# Side-chain swaps in a minibinder for SsgA

The target was the sporulation and cell division protein SsgA from Streptomycetaceae.

Target sequence: MNGDRARRPVPDDVPVLRLVLKRVLEGCLRRPVRAEFRFDRDSPMVVSVALAPTRGPSVTWRIGRGLLYQGLFEESGEGRVQVWPALGREGGTAMLRLESRESSALLEVPVPPLAGWLEDTYAALPAEAELDALDWDGFVAGVLGGRRPTGEC

Starting binder: SKELYKEYLEQFHYSATKLIDAIKELAEEDEERKEEANELVDKLTERKDATMEEIIEKANKGESAESIKLFVIQQASNMIQLVYDFAYEDQ

All structures and binding effects here were computed rather than measured, and they may be mistaken.

## The margins of the site

The first trial swapped A22→L and D85→N in the binder and ranked level with the parent, the best design so far. L22, in helix 1, lay against target V140 as alanine had. N85, in helix 3, still rested on target R80, but its hydrogen bond moved from that residue's backbone to the backbone of target E78. With similar contacts before and after, neither swap was kept.

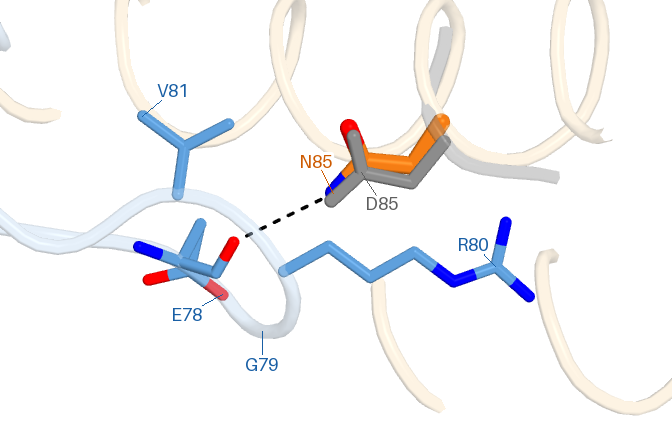
D85→N near target E78, G79, R80 and V81, with the old side chain gray, the new one orange and target residues blue. Dashes in these pictures mark polar contacts in a single prediction; only those that persist from model to model count as bonds in the text.

D30→Y, in the loop after helix 1, left predicted binding essentially unchanged. The aspartate had no stable partner, whereas the tyrosine ring reached target R147 and P149. These contacts near the target's C-terminus apparently added little, and the parent stayed.

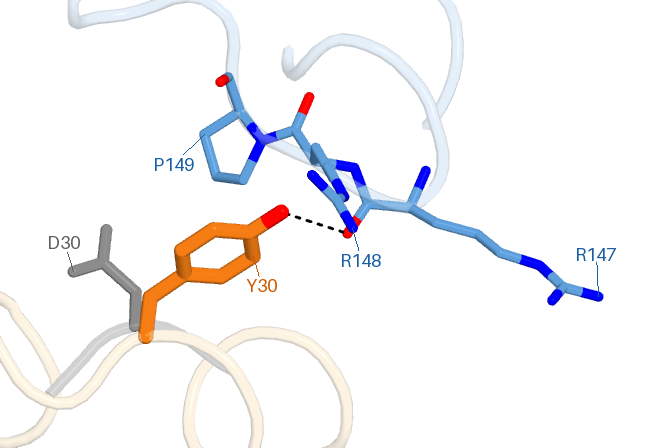
D30→Y near target R147, R148 and P149, with the old binder laid onto the new pose.

Pairing S15→M in helix 1 with Q74→R in helix 3 also made no appreciable difference to the prediction. M15 stayed against target W136 but lacked the serine's hydrogen bond to it. R74 gave up the glutamine's hydrogen bond to target Q70 and found no lasting replacement. Both bonds seemed dispensable, and the swaps were set aside.

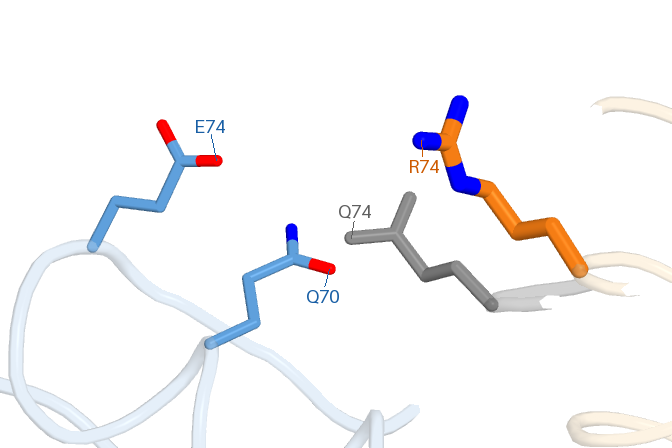
Q74→R near target Q70 and E74.

With K43→P in helix 2 and E89→Y at the end of helix 3, the design ranked about where the parent did and was not kept. K43 had only grazed target E78, and proline made no regular contact. E89 had formed a salt bridge with target R101 and a backbone hydrogen bond with target R80. Tyrosine lay against both arginines instead, which may have compensated for the lost charge pair.

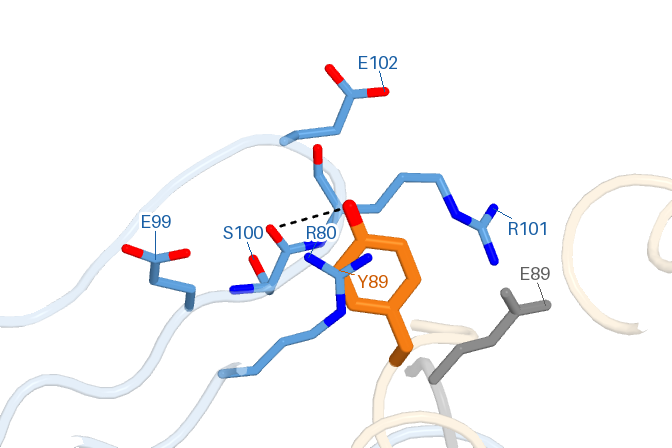
E89→Y near target R80, E99, S100, R101 and E102.

## Along helix 3

The swaps I80→L and Q81→N were predicted to weaken binding and were discarded. In the parent, I80 sat against the nonpolar target residues M45, W136 and F139. Q81 hydrogen-bonded to the backbone of target R62 and G64 while touching target L67 and V81. The variant could not be placed reliably, so its contacts were unknown. Asparagine may have been too short to reach that backbone, although leucine's different branching could also have mattered.

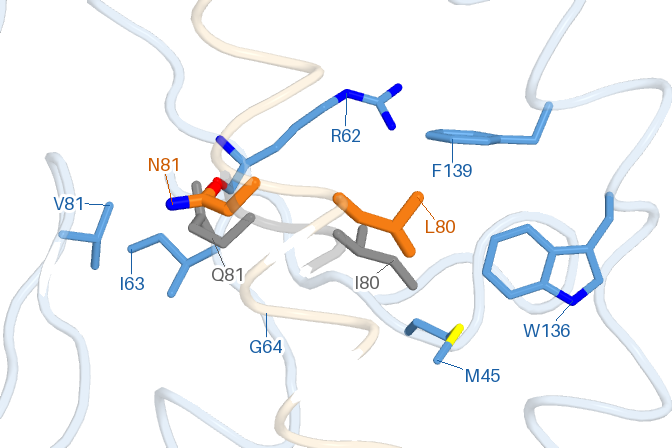
I80→L and Q81→N near target M45, R62, I63, G64, V81, W136 and F139.

L70→H with D85→E came out roughly even in the prediction, though the variant's position on the target was uncertain. L70 had made no consistent contact, and D85 had hydrogen-bonded to the backbone of target R80. Whether the longer glutamate preserved that bond could not be judged, and the parent remained.

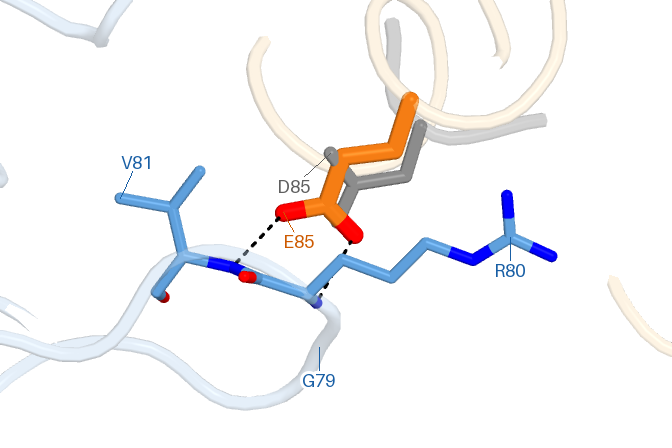
D85→E near target G79, R80 and V81.

Shortening I73→V neither strengthened nor weakened predicted binding. Isoleucine had rested on target A127, and valine rested on target L131. One small nonpolar contact seemed to stand in for another along this target helix, and I73 was retained.

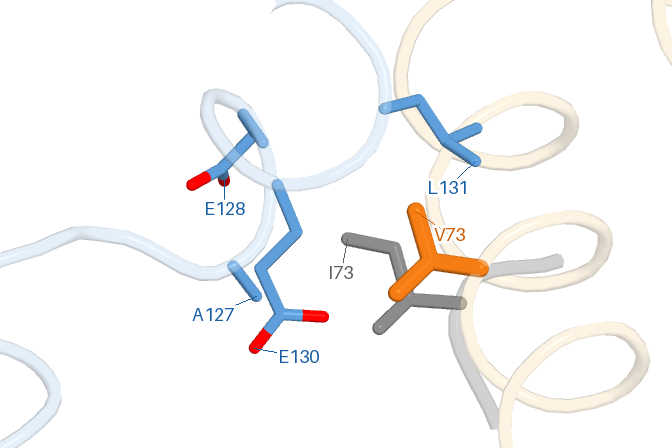
I73→V near target A127, E128, E130 and L131.

## The binder's C-terminal end

The trial combining E66→Q and E89→L ranked alongside the parent and was not adopted. Q66, early in helix 3, brushed target E128, where the glutamate had made no persistent contact. L89 lost the salt bridge to target R101 but lay against it and target R80, much as tyrosine had. Arginine's long hydrocarbon stem can accommodate such nonpolar neighbors.

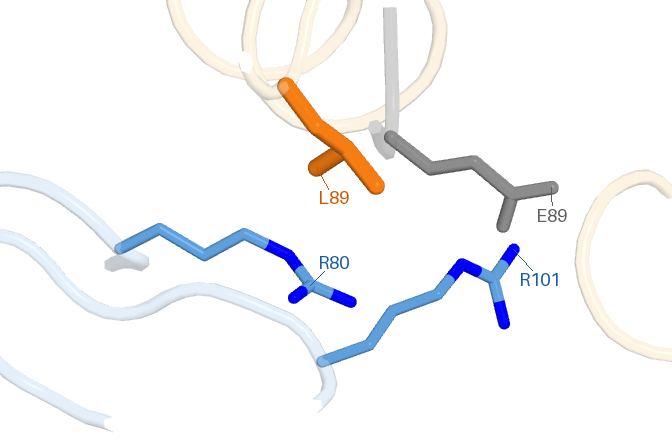
E89→L near target R80 and R101.

By the model, Q74→N with E89→A was about as likely to bind as the parent, which stayed in place. N74 lost the hydrogen bond to target Q70, and A89 only skimmed target R80. Binder E36 gained a salt bridge to target R101, perhaps covering for E89. Position 89 thus appeared to need neither charge nor bulk.

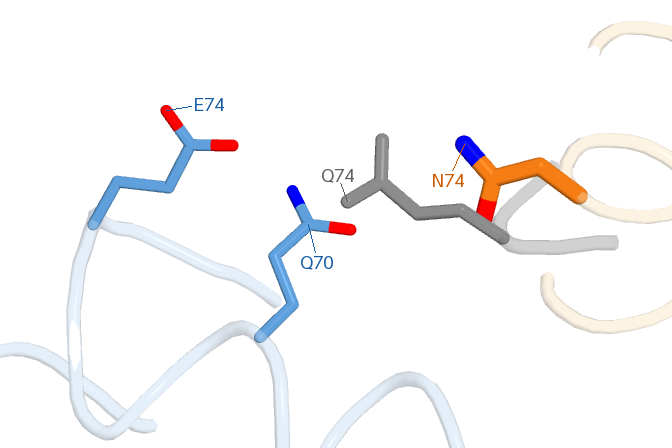
Q74→N near target Q70 and E74.

Swapping D85→N and Y88→H together came out ahead in the prediction, and both were carried forward. N85 again moved its hydrogen bond from the backbone of target R80 to that of target E78. Y88 had only loosely met target G142 and R147, whereas H88 lay against target W61 and hydrogen-bonded to the backbone of target T60. A small, polar ring may suit this strand. D85→N had brought no gain alongside A22→L, which hinted at a role for the histidine, but no trial separated the two.

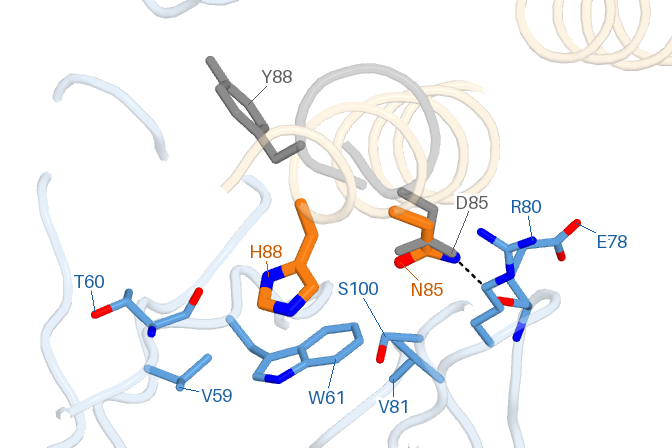
D85→N and Y88→H near target V59, T60, W61, E78, R80, V81 and S100.

## The nonpolar face around target M45, W136 and L144

The design with E29→Q and A76→V was predicted to bind more tightly and became the parent. Q29, in helix 1, made glancing contact with target L144, which the glutamate had not reliably reached. In helix 3, A76 had touched only target M45, while valine also reached target L131 and W136. Fuller coverage of this patch may have outweighed the loss of salt bridges from binder K18 and K69 to target D137 and D132, although neither swap was tested alone.

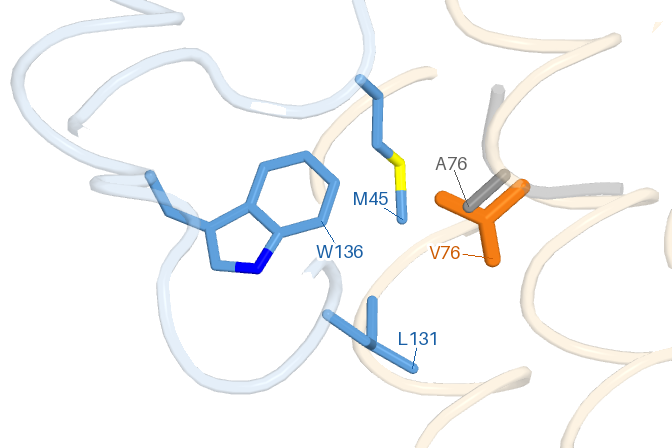
A76→V near target M45, L131 and W136.

V72→A and S77→K, both in helix 3, ranked far lower and were rejected. Alanine lost valine's light contact with target L131. S77 had sat just within reach of target M45 and G64, and lysine pressed against M45 and formed a salt bridge with target E130. Elsewhere, binder L70 and I73 lost contact with target E128, and binder Q81 with target V81. The long lysine may have crowded a close-fitting spot, but the contacts did not fully explain so large a drop.

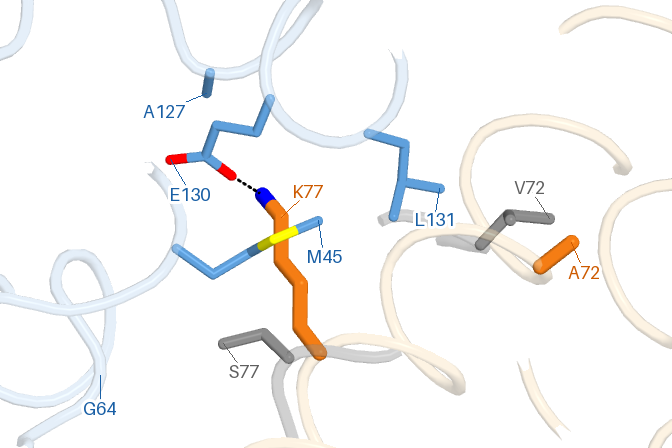
S77→K and V72→A near target M45, G64, A127, E130 and L131.

The single swap I80→M was predicted to strengthen binding and was kept. In this parent, isoleucine touched target M45 and F139. Methionine held both and extended to target L134 and W136. Its longer, unbranched and flexible side chain probably fitted this nonpolar hollow more closely, enough to offset the lost contact between binder A22 and target V140.

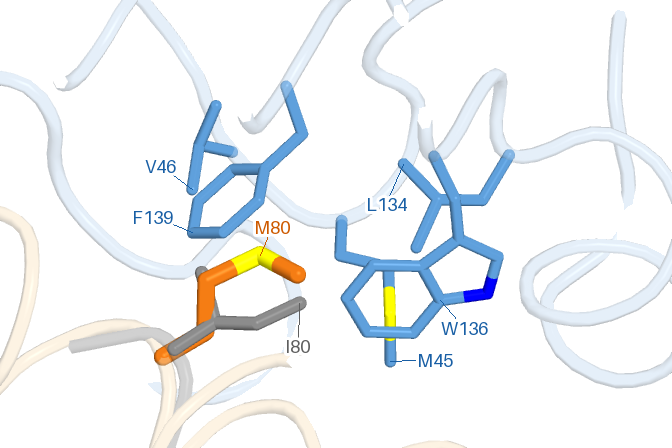
I80→M near target M45, V46, L134, W136 and F139.

D30→S with M80→E fell far behind in the prediction, and the parent was retained. No dependable binding arrangement emerged. D30 had no stable target partner, but M80 had been surrounded by target M45, L134, W136 and F139. Although the swaps were not separated, the likelier cause was the glutamate, since removing a charged group from water and placing it among nonpolar side chains is costly.

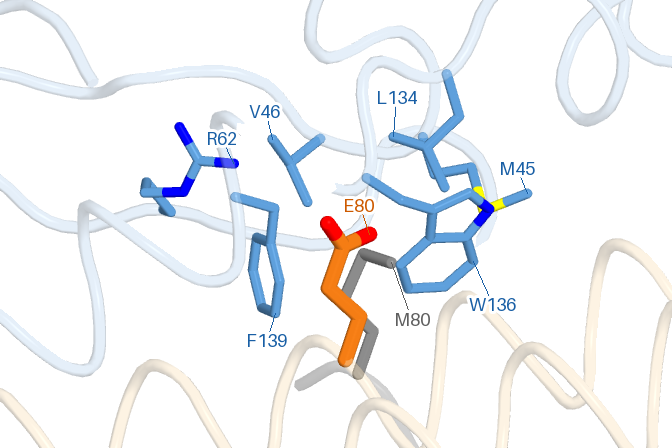
M80→E near target M45, V46, R62, L134, W136 and F139.

After L26→T and V72→L, the design was less likely to bind, by the model, and both swaps were dropped. L26, in helix 1, had covered target V143 and L144, while the smaller, more polar threonine only grazed V143. L72 made firmer contact with target L131 than valine had. However, binder Q11 lost its contacts with target L131 and D132, and binder Y14 lost target W136. Either swap might have unsettled helix 1.

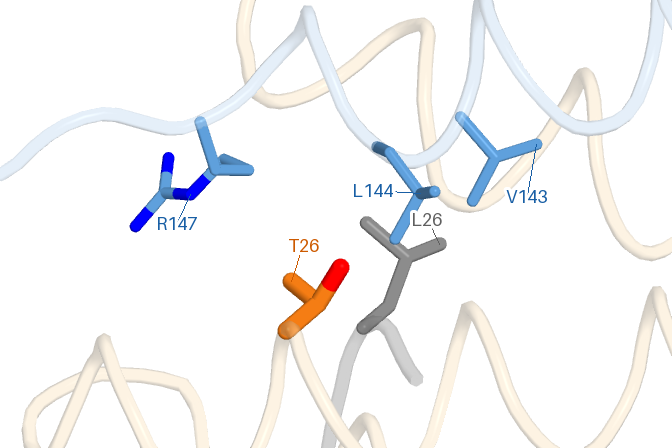
L26→T near target V143, L144 and R147.

## The target's strands and nearby charges

The model ranked L70→S with Q81→R far below the parent, and neither was retained. L70 had leaned on target E128. Q81 had hydrogen-bonded to the backbone of target R62 and G64 while fitting among target L67, E78 and V81. The variant's placement was too uncertain to show new contacts. Together with the earlier asparagine trial, this suggested that the site needed glutamine's length and neutral amide, though both replacements came with a second swap.

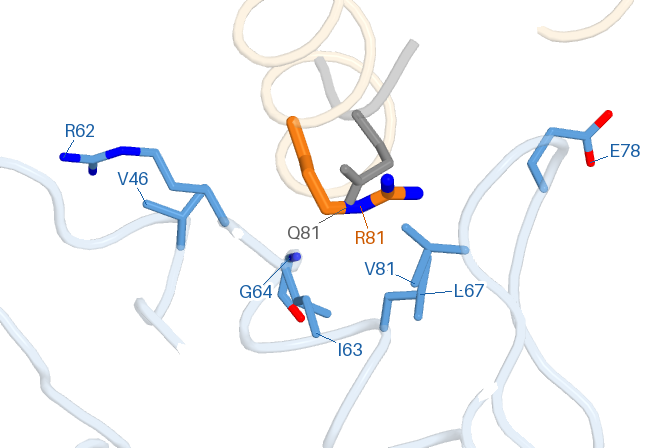
Q81→R near target V46, R62, I63, G64, L67, E78 and V81.

D30→Y with N78→R came out ahead in predicted binding, and both swaps entered the parent. Neither D30 nor Y30 held a consistent target contact. In helix 3, N78 had only just reached target E78, whereas arginine lay along it, formed a salt bridge with it and hydrogen-bonded to the backbone of target G77. Because D30→Y alone had been neutral in an earlier parent, the arginine was the likelier source of the gain. The gain came despite the loss of the hydrogen bond from binder H88 to target T60.

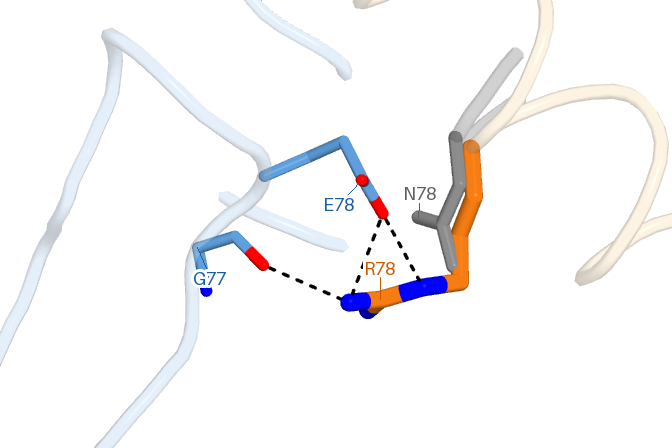
N78→R near target G77 and E78.

The swaps L4→E and R33→D were predicted to bind more weakly than the parent and were not kept. Position 4, in helix 1, had no regular target contact with either side chain. Loop residue R33 had lain against target R101 despite their like charges, and aspartate lost that contact without forming a salt bridge. Binder E89 also lost its hydrogen bond to the backbone of target R101. These losses may have contributed, but an effect on the binder's own fold could not be excluded.

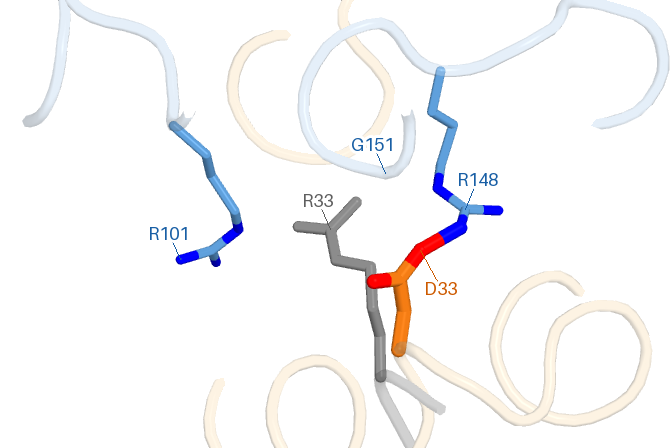
R33→D near target R101, R148 and G151.

## The whole interface

The best design carried E29→Q, D30→Y, A76→V, N78→R, I80→M, D85→N and Y88→H. It ranked far higher than the starting binder, and its interface was predicted with confidence.

Final binder: SKELYKEYLEQFHYSATKLIDAIKELAEQYEERKEEANELVDKLTERKDATMEEIIEKANKGESAESIKLFVIQQVSRMMQLVYNFAHEDQ

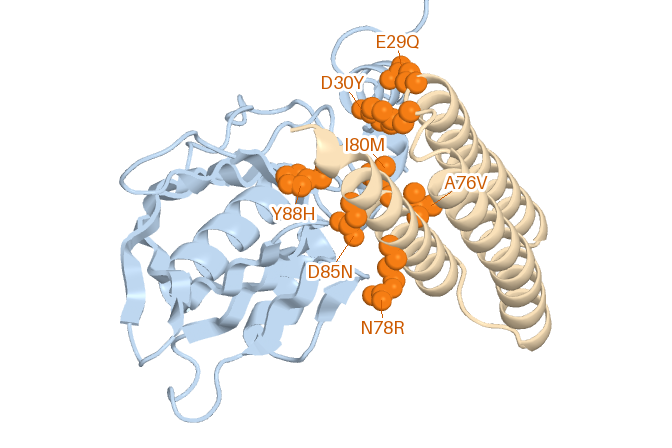
The final complex, with the target pale blue, the binder pale orange and the side chains that differ from the start shown as orange spheres.

The predictions favored a binder whose helices 1 and 3 covered the target's nonpolar face. The clearest preference was for methionine at binder position 80, against target M45, W136 and F139. Beside it, the best design had valine at 76, reaching target L131. Binder L19, L26, V83 and Y84 extended the nonpolar and aromatic cover across target F139, V143 and L144.

Along the polar side, the predictions favored glutamine at binder position 81, bonding to the backbone of target R62 and G64, and arginine at 78, paired with target E78. Histidine at 88, against target W61, accompanied a further gain. Binder positions 74 and 89 tolerated varied side chains, and isoleucine and valine served about equally at 73.

The changes to avoid, judging from paired swaps, were a charge at binder position 80, replacement of Q81, a long side chain at 77 and a small polar one at 26. Designs that changed the size of V72 also ranked lower. An added opposite charge was not enough in itself, as variants with lysine near target E130 or aspartate near target R101 both came out behind in the prediction.